Mutating an antibody Fv against a rhodanese domain-containing protein

Target, a rhodanese domain-containing protein from Nitrosopumilales, or one domain of it: MKNSDTSFGLNESQLYDLIQHDGNLVICDLRKKEDFAKGHIKKSILVQYTEENLLDIPKLSKVVLISKDEEQSKKMSITLHSHNIDAYYLIGGIKNWSKGLYYTNISYVGTGYL

Starting antibody Fv: VH: QVQLQESGPGLVKPSETLSLTCTVSGFPVSSDDWHWVRQAPGKGLEWLGVIYPGGATDYNTPFTSRLTISVDTSKNQFSLKLSSVTAADTAVYYCAREDRNSNMHWGQGTLVTVSS VL: EIVLTQSPDFQSVTPKEKVTITCRASQSIERDLHWYQQKPDQSPKLLIKHASQSVSGIPSRFSGSGSGTDFTLTINSLEAEDAATYYCQQDFNPPWTFGQGTKLEIK

A model of the two together, with the target as the first chain:
Amino acid sequence: MKNSDTSFGLNESQLYDLIQHDGNLVICDLRKKEDFAKGHIKKSILVQYTEENLLDIPKLSKVVLISKDEEQSKKMSITLHSHNIDAYYLIGGIKNWSKGLYYTNISYVGTGYL
Amino acid sequence: QVQLQESGPGLVKPSETLSLTCTVSGFPVSSDDWHWVRQAPGKGLEWLGVIYPGGATDYNTPFTSRLTISVDTSKNQFSLKLSSVTAADTAVYYCAREDRNSNMHWGQGTLVTVSS
Amino acid sequence: EIVLTQSPDFQSVTPKEKVTITCRASQSIERDLHWYQQKPDQSPKLLIKHASQSVSGIPSRFSGSGSGTDFTLTINSLEAEDAATYYCQQDFNPPWTFGQGTKLEIK
Repeated sequence: MKNSDTSFGLNESQLYDLIQHDGNLVICDLRKKEDFAKGHIKKSILVQYTEENLLDIPKLSKVVLISKDEEQSKKMSITLHSHNIDAYYLIGGIKNWSKGLYYTNISYVGTGYL
Repeated sequence: QVQLQESGPGLVKPSETLSLTCTVSGFPVSSDDWHWVRQAPGKGLEWLGVIYPGGATDYNTPFTSRLTISVDTSKNQFSLKLSSVTAADTAVYYCAREDRNSNMHWGQGTLVTVSS
Repeated sequence: EIVLTQSPDFQSVTPKEKVTITCRASQSIERDLHWYQQKPDQSPKLLIKHASQSVSGIPSRFSGSGSGTDFTLTINSLEAEDAATYYCQQDFNPPWTFGQGTKLEIK
């Protein structure tokens, strides 16, 4: 049972515009903390990949899922939609993101995340 | 309404640690991004760093070895510590809230003078 | 680090005139450029976000344009209260950087 896979996908320009206009946007990075520290999308949060963690997201939020390529985030977006969460994924994953990256010291990622 | 107020000593001796607190009212400090920005007398604005929800920080390059930004959720405060100060650290220090729409809400600023 | 260069550094202007301030980034920052006003002894105040988006409570005479590396703040009919220092600022990636400022004075 599949919805059209592309119905939950956002291209880079669509996500960039959402970041600038949608105050209820939540950007969930599903990668490892080491990858997050070395570069992540502005205002994204690191989330350990489990369905349970993502179900705690506020119901009014639009959720965008980020993985290295699009495979993990696409699958999770479909799962979250089945739980009535307005979830999307970045087409091509973060490896194709060209709209600026934020960085942090890896030692700080572990002190207050999750 | 959301308000930010900086507090701390106005005078700090060289080589000591500058310590400031921003008290936040009307919004939980555990949400949004919290910045410190300074302005030396007669000079432009200089970004010092930010603390994100969950406690990750990002510091401007010259300050990475001297700067600590932290949050105390029980007091709804975030703070700045800048070690080994010199006269070059004399400035007005601002705390600021960045909301999810990229609006910035600034404290009034507090002058810190570094002098022997 | 991304350097923002404003022009001019200083401008003496007559009320009701149109004022243009430019900001040039050392690399493309897309639309991640914001404009601030700072009056003497006051905190900075956000005027324009994301190059051209209006901010609640800011007079409509303030507008912004540009993308990539070249950005402009326009004050379409200057009022006396607009005498201030204006800064551009980028948040495309850290560190956040500000332009050096443009001081507007009233003739």

Every structure and effect described here was computed rather than measured. Numbering is sequential along each chain, and antibody residues are marked heavy or light.

At the start, the light chain met the target's helical Tyr16, Gln20 and His21, along with its loop residues Lys99, Gly100 and Tyr102. In another target loop, Lys42 and Lys43 formed salt bridges with light Asp91 and heavy Glu98, respectively, while CDR-H2 reached target Thr104.

Trial 1. Light His50→Ser came with light Asn93→Asp. The histidine had rested against target Gln20, and the asparagine had grazed target Leu101 and Tyr102. The call for this pair was that predicted binding fell steeply. The variant could not be placed reliably on the target, so no contacts explained the loss.

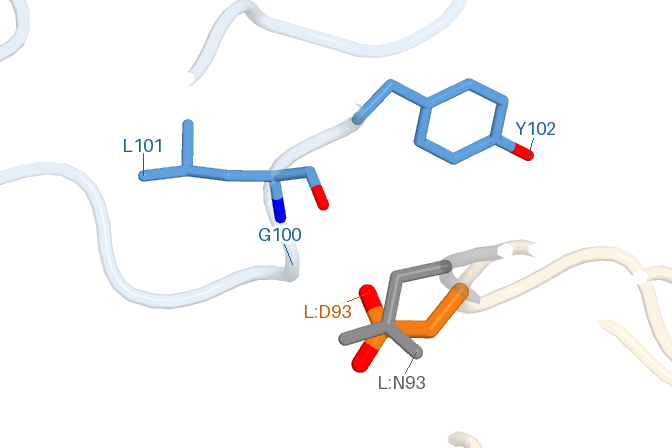
Light Asn93→Asp, with the old side chain gray, the new one orange, and target Gly100, Leu101 and Tyr102 blue. These views use one predicted model apiece and draw its polar contacts as dashes; only those that persist from model to model count as bonds in the text.

Trial 2. Heavy Ala56→Tyr came with light Pro94→Ile. The alanine had scarcely reached target Thr104 and Tyr108, and the proline had lain against target Tyr102. With both mutations, the modelled antibody appeared to bind far more tightly. The tyrosine packed against target Phe36, Thr104 and Tyr108, while the isoleucine kept the proline's partner. Fuller packing may have helped, although neither mutation was isolated. Both were carried forward.

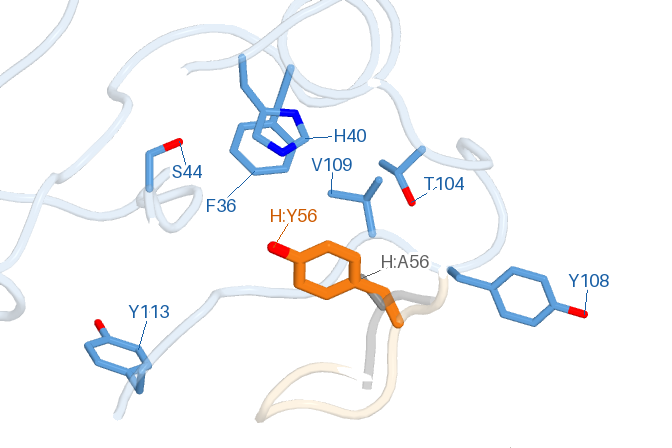
Heavy Ala56→Tyr with target Phe36, Thr104 and Tyr108.

Trial 3. Heavy Ser102→Glu changed a CDR-H3 residue that had brushed target Lys43. The variant's predicted affinity sank far below that of the best design so far. The glutamate lay against that lysine and formed a salt bridge with target Lys42, which lost its hydrogen bond to the light Asp91 backbone. Another acid perhaps disturbed lysines that already had partners.

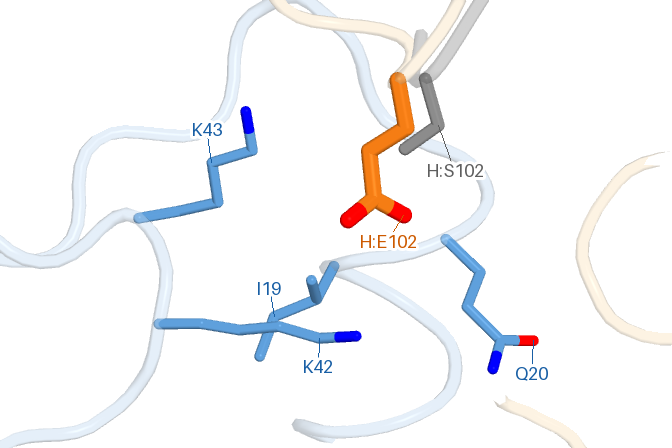
Heavy Ser102→Glu with target Lys42 and Lys43.

Trial 4. Light Arg31→Lys accompanied light Asn93→Thr. The CDR-L1 arginine had held target Tyr16 through packing and a backbone hydrogen bond, and paired with target Asp17; the asparagine had skimmed target Leu101 and Tyr102. Interaction was predicted to be essentially unaffected. The lysine kept only the backbone bond, while the threonine bonded to the backbone of target Leu101, so losses and gains may have cancelled. Neither was kept.

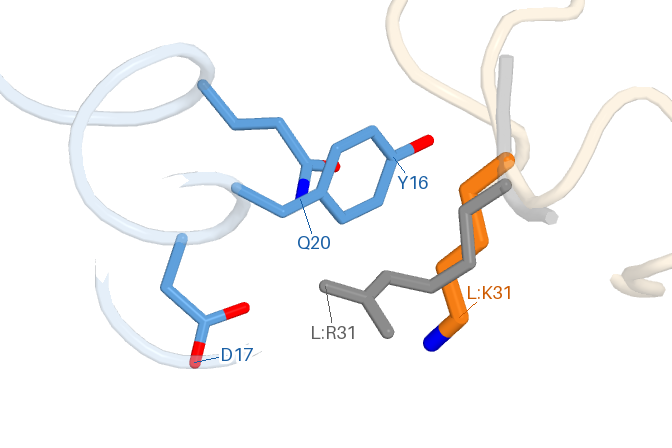
Light Arg31→Lys with target Tyr16, Asp17 and Gln20.

Trial 5. Heavy Tyr52→Glu replaced a CDR-H2 ring that had only grazed target Tyr102. Introduced into the antibody, it severely compromised predicted affinity. The glutamate made faint contact with target His40, Ser44 and Tyr102, and heavy Asp58 shifted its hydrogen bond to the backbone of target Thr104. These small changes did not explain so large a loss.

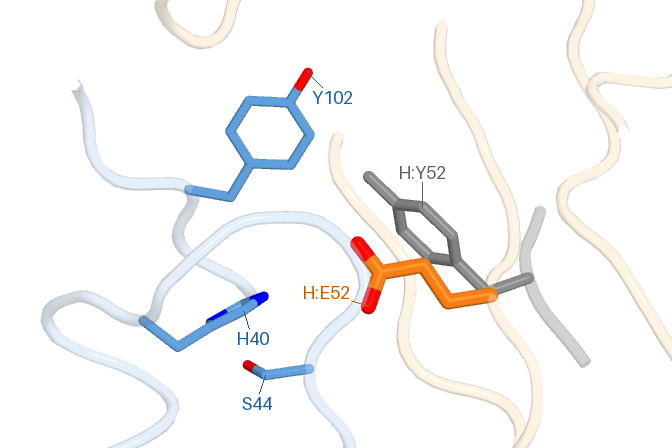
Heavy Tyr52→Glu with target His40, Ser44 and Tyr102.

Trial 6. Heavy Ser31→Leu joined light Ile94→Ser. The CDR-H1 serine had lacked a lasting target contact, and the isoleucine had leaned on target Tyr102. Computed binding came out much weaker than for the best design so far. Yet the leucine reached target Tyr113, and the new serine stayed against target Tyr102 while bonding to the backbone of neighbouring Tyr103. Losing nonpolar bulk at light 94 may have outweighed these additions.

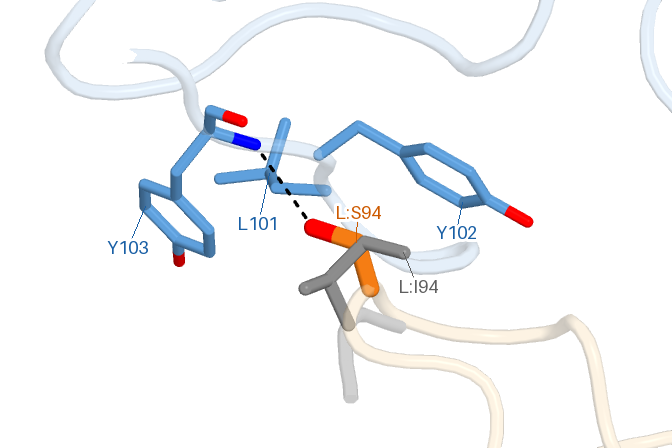
Light Ile94→Ser with target Leu101, Tyr102 and Tyr103.

Trial 7. Heavy Tyr56→Ala was paired with light Arg31→Ser. The tyrosine had covered target Phe36, Thr104 and Tyr108, and the arginine had engaged target Tyr16 and Asp17. The prediction was that binding went sharply down. The alanine made only glancing contacts, and the serine retained just the backbone bond to target Tyr16. Shortening either side chain could have caused the drop.

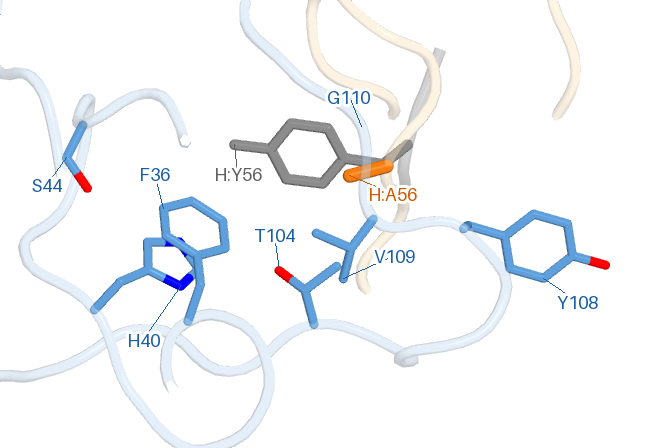
Heavy Tyr56→Ala with target Phe36, Thr104 and Tyr108.

Trial 8. Heavy Gly54→Gln added a side chain at a CDR-H2 position with no consistent target contact. The modelled antibody appeared to bind about as tightly as before. The glutamine met target Ile45 and bonded to the backbone of target Leu46, perhaps only repaying the cost of ordering a flexible side chain. It was not kept.

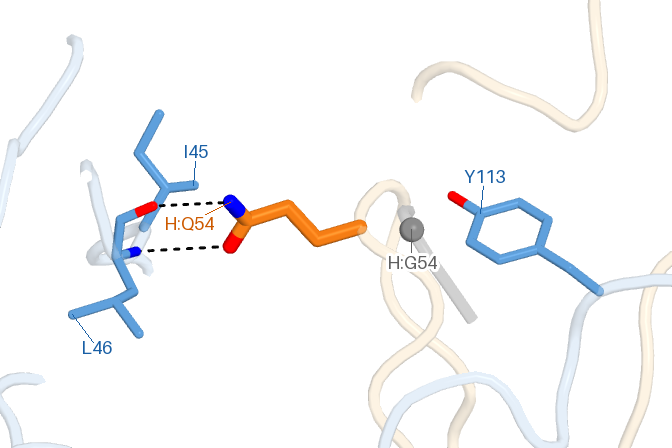
Heavy Gly54→Gln with target Ile45, Leu46 and Tyr113.

Trial 9. Light Arg31→Leu came with light Asp91→Ile. The arginine had contacted target Tyr16 and Asp17; the CDR-L3 aspartate had made a salt bridge with target Lys42 and backbone bonds to target Lys42 and Tyr102. Expected affinity dropped far below that of the best design so far. No dependable bound arrangement emerged, so blaming the removal of two charge pairs remained a guess.

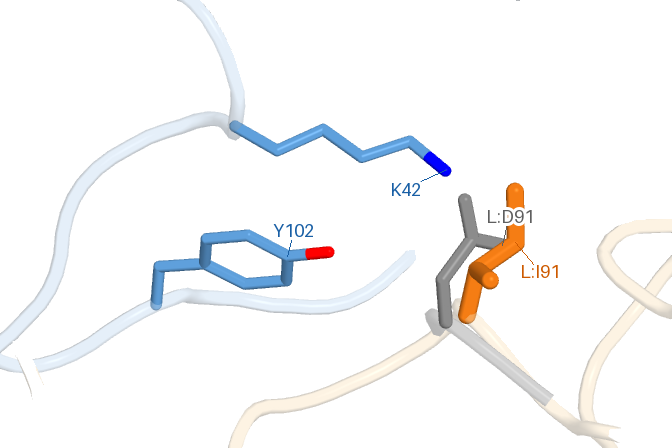
Light Asp91→Ile, laid onto the earlier design's pose, with target Lys42 and Tyr102.

Trial 10. Heavy Thr57→Ser accompanied light Asp91→Pro. The threonine's backbone had bonded to target Thr104, and the aspartate had held target Lys42 and Tyr102. Under this variant, interaction was predicted to be strongly disfavoured. Both positions kept their backbone bonds, but the salt bridge disappeared. This suggested that the charge mattered, although proline's rigidity or the serine could also have contributed.

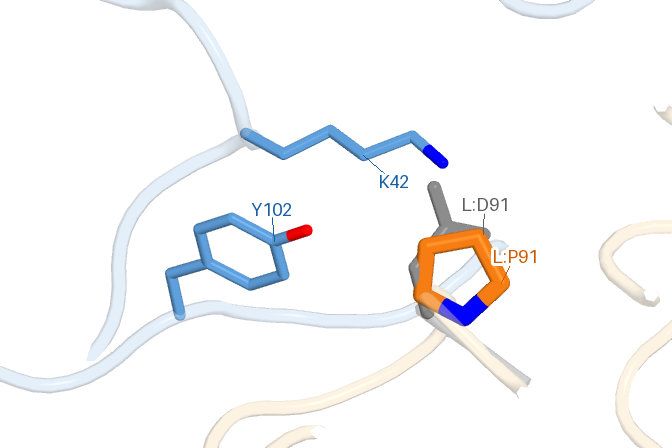
Light Asp91→Pro with target Lys42 and Tyr102.

Trial 11. Heavy Tyr52→Val joined light Ile94→Glu. Both old residues had touched target Tyr102, the tyrosine only lightly. Together, the mutations left computed affinity badly compromised. The valine brushed target Gly112 and Tyr113, the glutamate stayed against target Tyr102, and light Asp91 lost its backbone bond to target Lys42. Placing charge against an aromatic ring, or removing the heavy-chain ring, may have been costly.

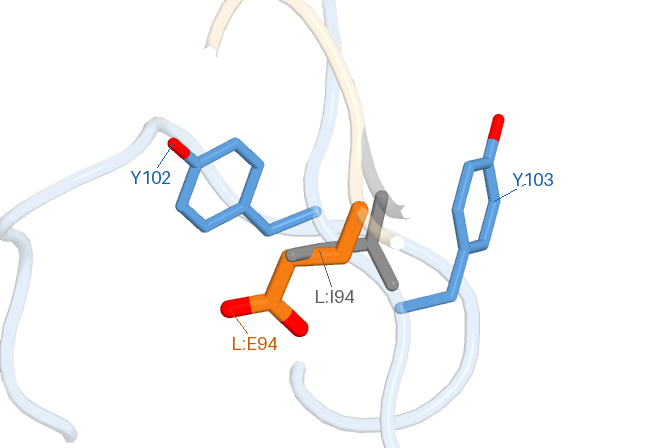
Light Ile94→Glu with target Tyr102 and Tyr103.

Trial 12. Light His50→Tyr altered the CDR-L2 residue resting on target Gln20. Predicted binding came out stronger than for the best design so far. The tyrosine kept that contact and added packing and a hydrogen bond with target Lys42, while heavy Ser102 gained a bond to target Lys43. The longer, hydroxyl-tipped side chain probably spanned a gap that histidine could not. It was carried forward.

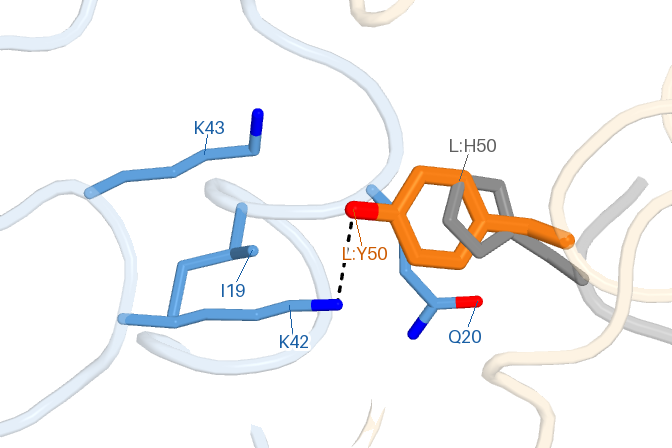
Light His50→Tyr with target Gln20, Lys42 and Lys43.

Trial 13. Heavy Tyr52→Glu was combined with heavy Gly54→Gln. The tyrosine had skimmed target Tyr102 and Tyr113, and the glycine target Gly110 and Tyr113. The call here was that modelled binding went down. The glutamate bonded to target His40 and the glutamine again met target Ile45 and Leu46, but light Tyr50 lost its bond to target Lys42. The new contacts apparently did not make up for what was removed.

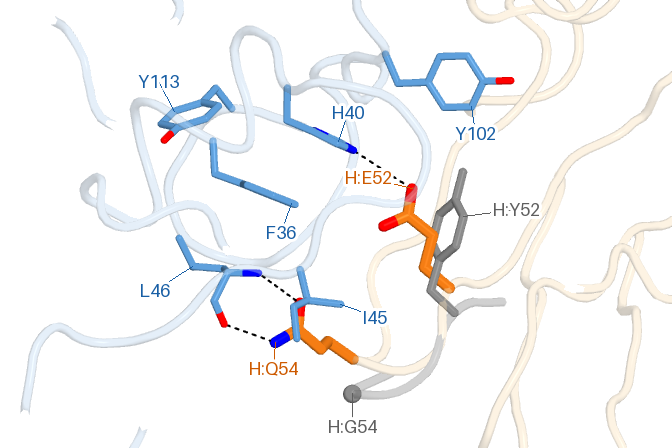
Heavy Tyr52→Glu and heavy Gly54→Gln with target His40, Ile45, Leu46 and Tyr102.

Trial 14. Heavy Tyr52→Glu was made alone, replacing the same ring near target Tyr102 and Tyr113. The antibody was predicted to bind less tightly than the best design so far. The glutamate again bonded to target His40, and no contacts were lost elsewhere. Since every variant lacking this tyrosine fared worse, the ring may have supported the shape of CDR-H2.

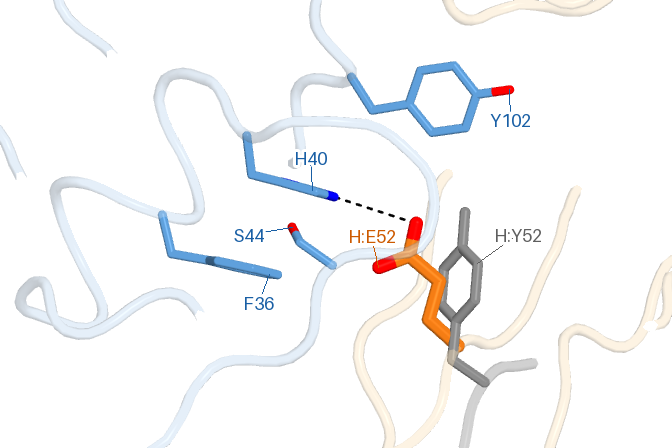
Heavy Tyr52→Glu with target Phe36, His40, Ser44 and Tyr102.

Trial 15. Heavy Gly54→Val came with heavy Tyr56→Gln. The glycine had grazed target Gly110 and Tyr113, and the tyrosine by then lay against target Phe36 and Val109. Predicted affinity rose above that of the best design so far. The valine settled against target Gly110 and Gly112, while the glutamine packed against target Thr104 and Val109 and hydrogen-bonded to the former. Heavy Thr57 gained a backbone-to-backbone bond with target Tyr108, although heavy Val71 and Thr73 lost their packing against target Tyr113. The pair probably fitted CDR-H2 more closely to this stretch, and both were kept.

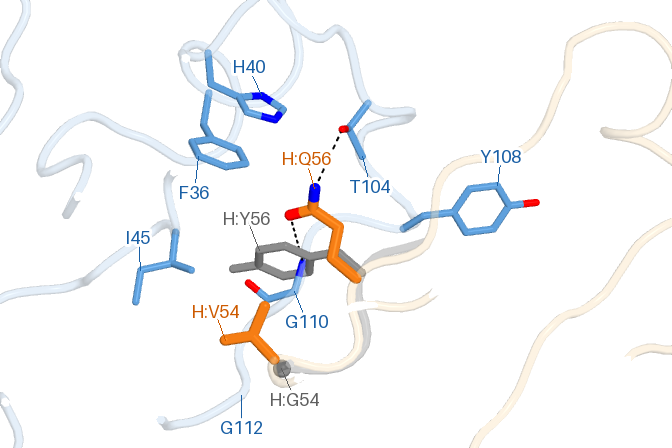
Heavy Gly54→Val and heavy Tyr56→Gln with target Thr104, Tyr108, Gly110 and Gly112.

The best design overall came from trial 15 and was predicted to bind far better than the start. It differed by heavy Gly54→Val, heavy Ala56→Gln, light His50→Tyr and light Pro94→Ile.

Its sequence: VH: QVQLQESGPGLVKPSETLSLTCTVSGFPVSSDDWHWVRQAPGKGLEWLGVIYPVGQTDYNTPFTSRLTISVDTSKNQFSLKLSSVTAADTAVYYCAREDRNSNMHWGQGTLVTVSS VL: EIVLTQSPDFQSVTPKEKVTITCRASQSIERDLHWYQQKPDQSPKLLIKYASQSVSGIPSRFSGSGSGTDFTLTINSLEAEDAATYYCQQDFNIPWTFGQGTKLEIK

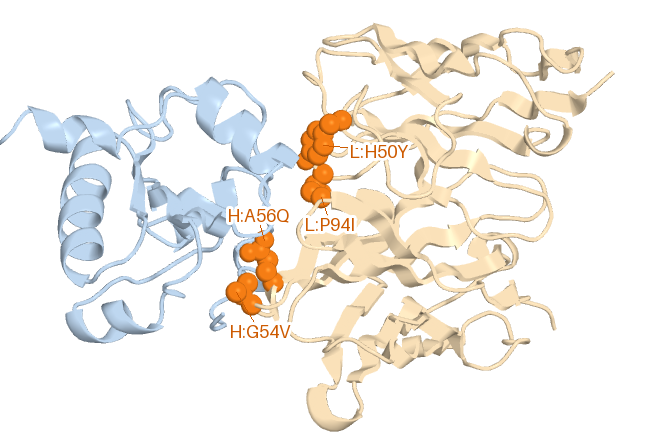
The whole final complex, with the target pale blue, the antibody pale orange and the side chains that differ from the start as orange spheres.

Against this target, the predictions favoured designs with acids at light 91 and heavy 98 facing target Lys42 and Lys43, and a tyrosine at light 50 spanning target Gln20 and Lys42. They also favoured keeping heavy Tyr52 despite its faint contacts. Paired mutations gave less direct support for a branched nonpolar residue at light 94 against target Tyr102, and for a compact nonpolar residue at heavy 54 together with a neutral hydrogen-bonding one at heavy 56. Light Glu30, Arg31 and Asp32 covered target Tyr16, and light Phe92 and Trp96 met the target loop from Lys99 to Tyr102, although of these only the arginine was varied.

The predictions argued against glutamate at heavy 52 or heavy 102 and, less certainly, against removing the charge at light 91 or placing serine or glutamate at light 94. They favoured preserving the existing partners of target Lys42 and Lys43, and an extra hydrogen bond or salt bridge did not by itself make a better design.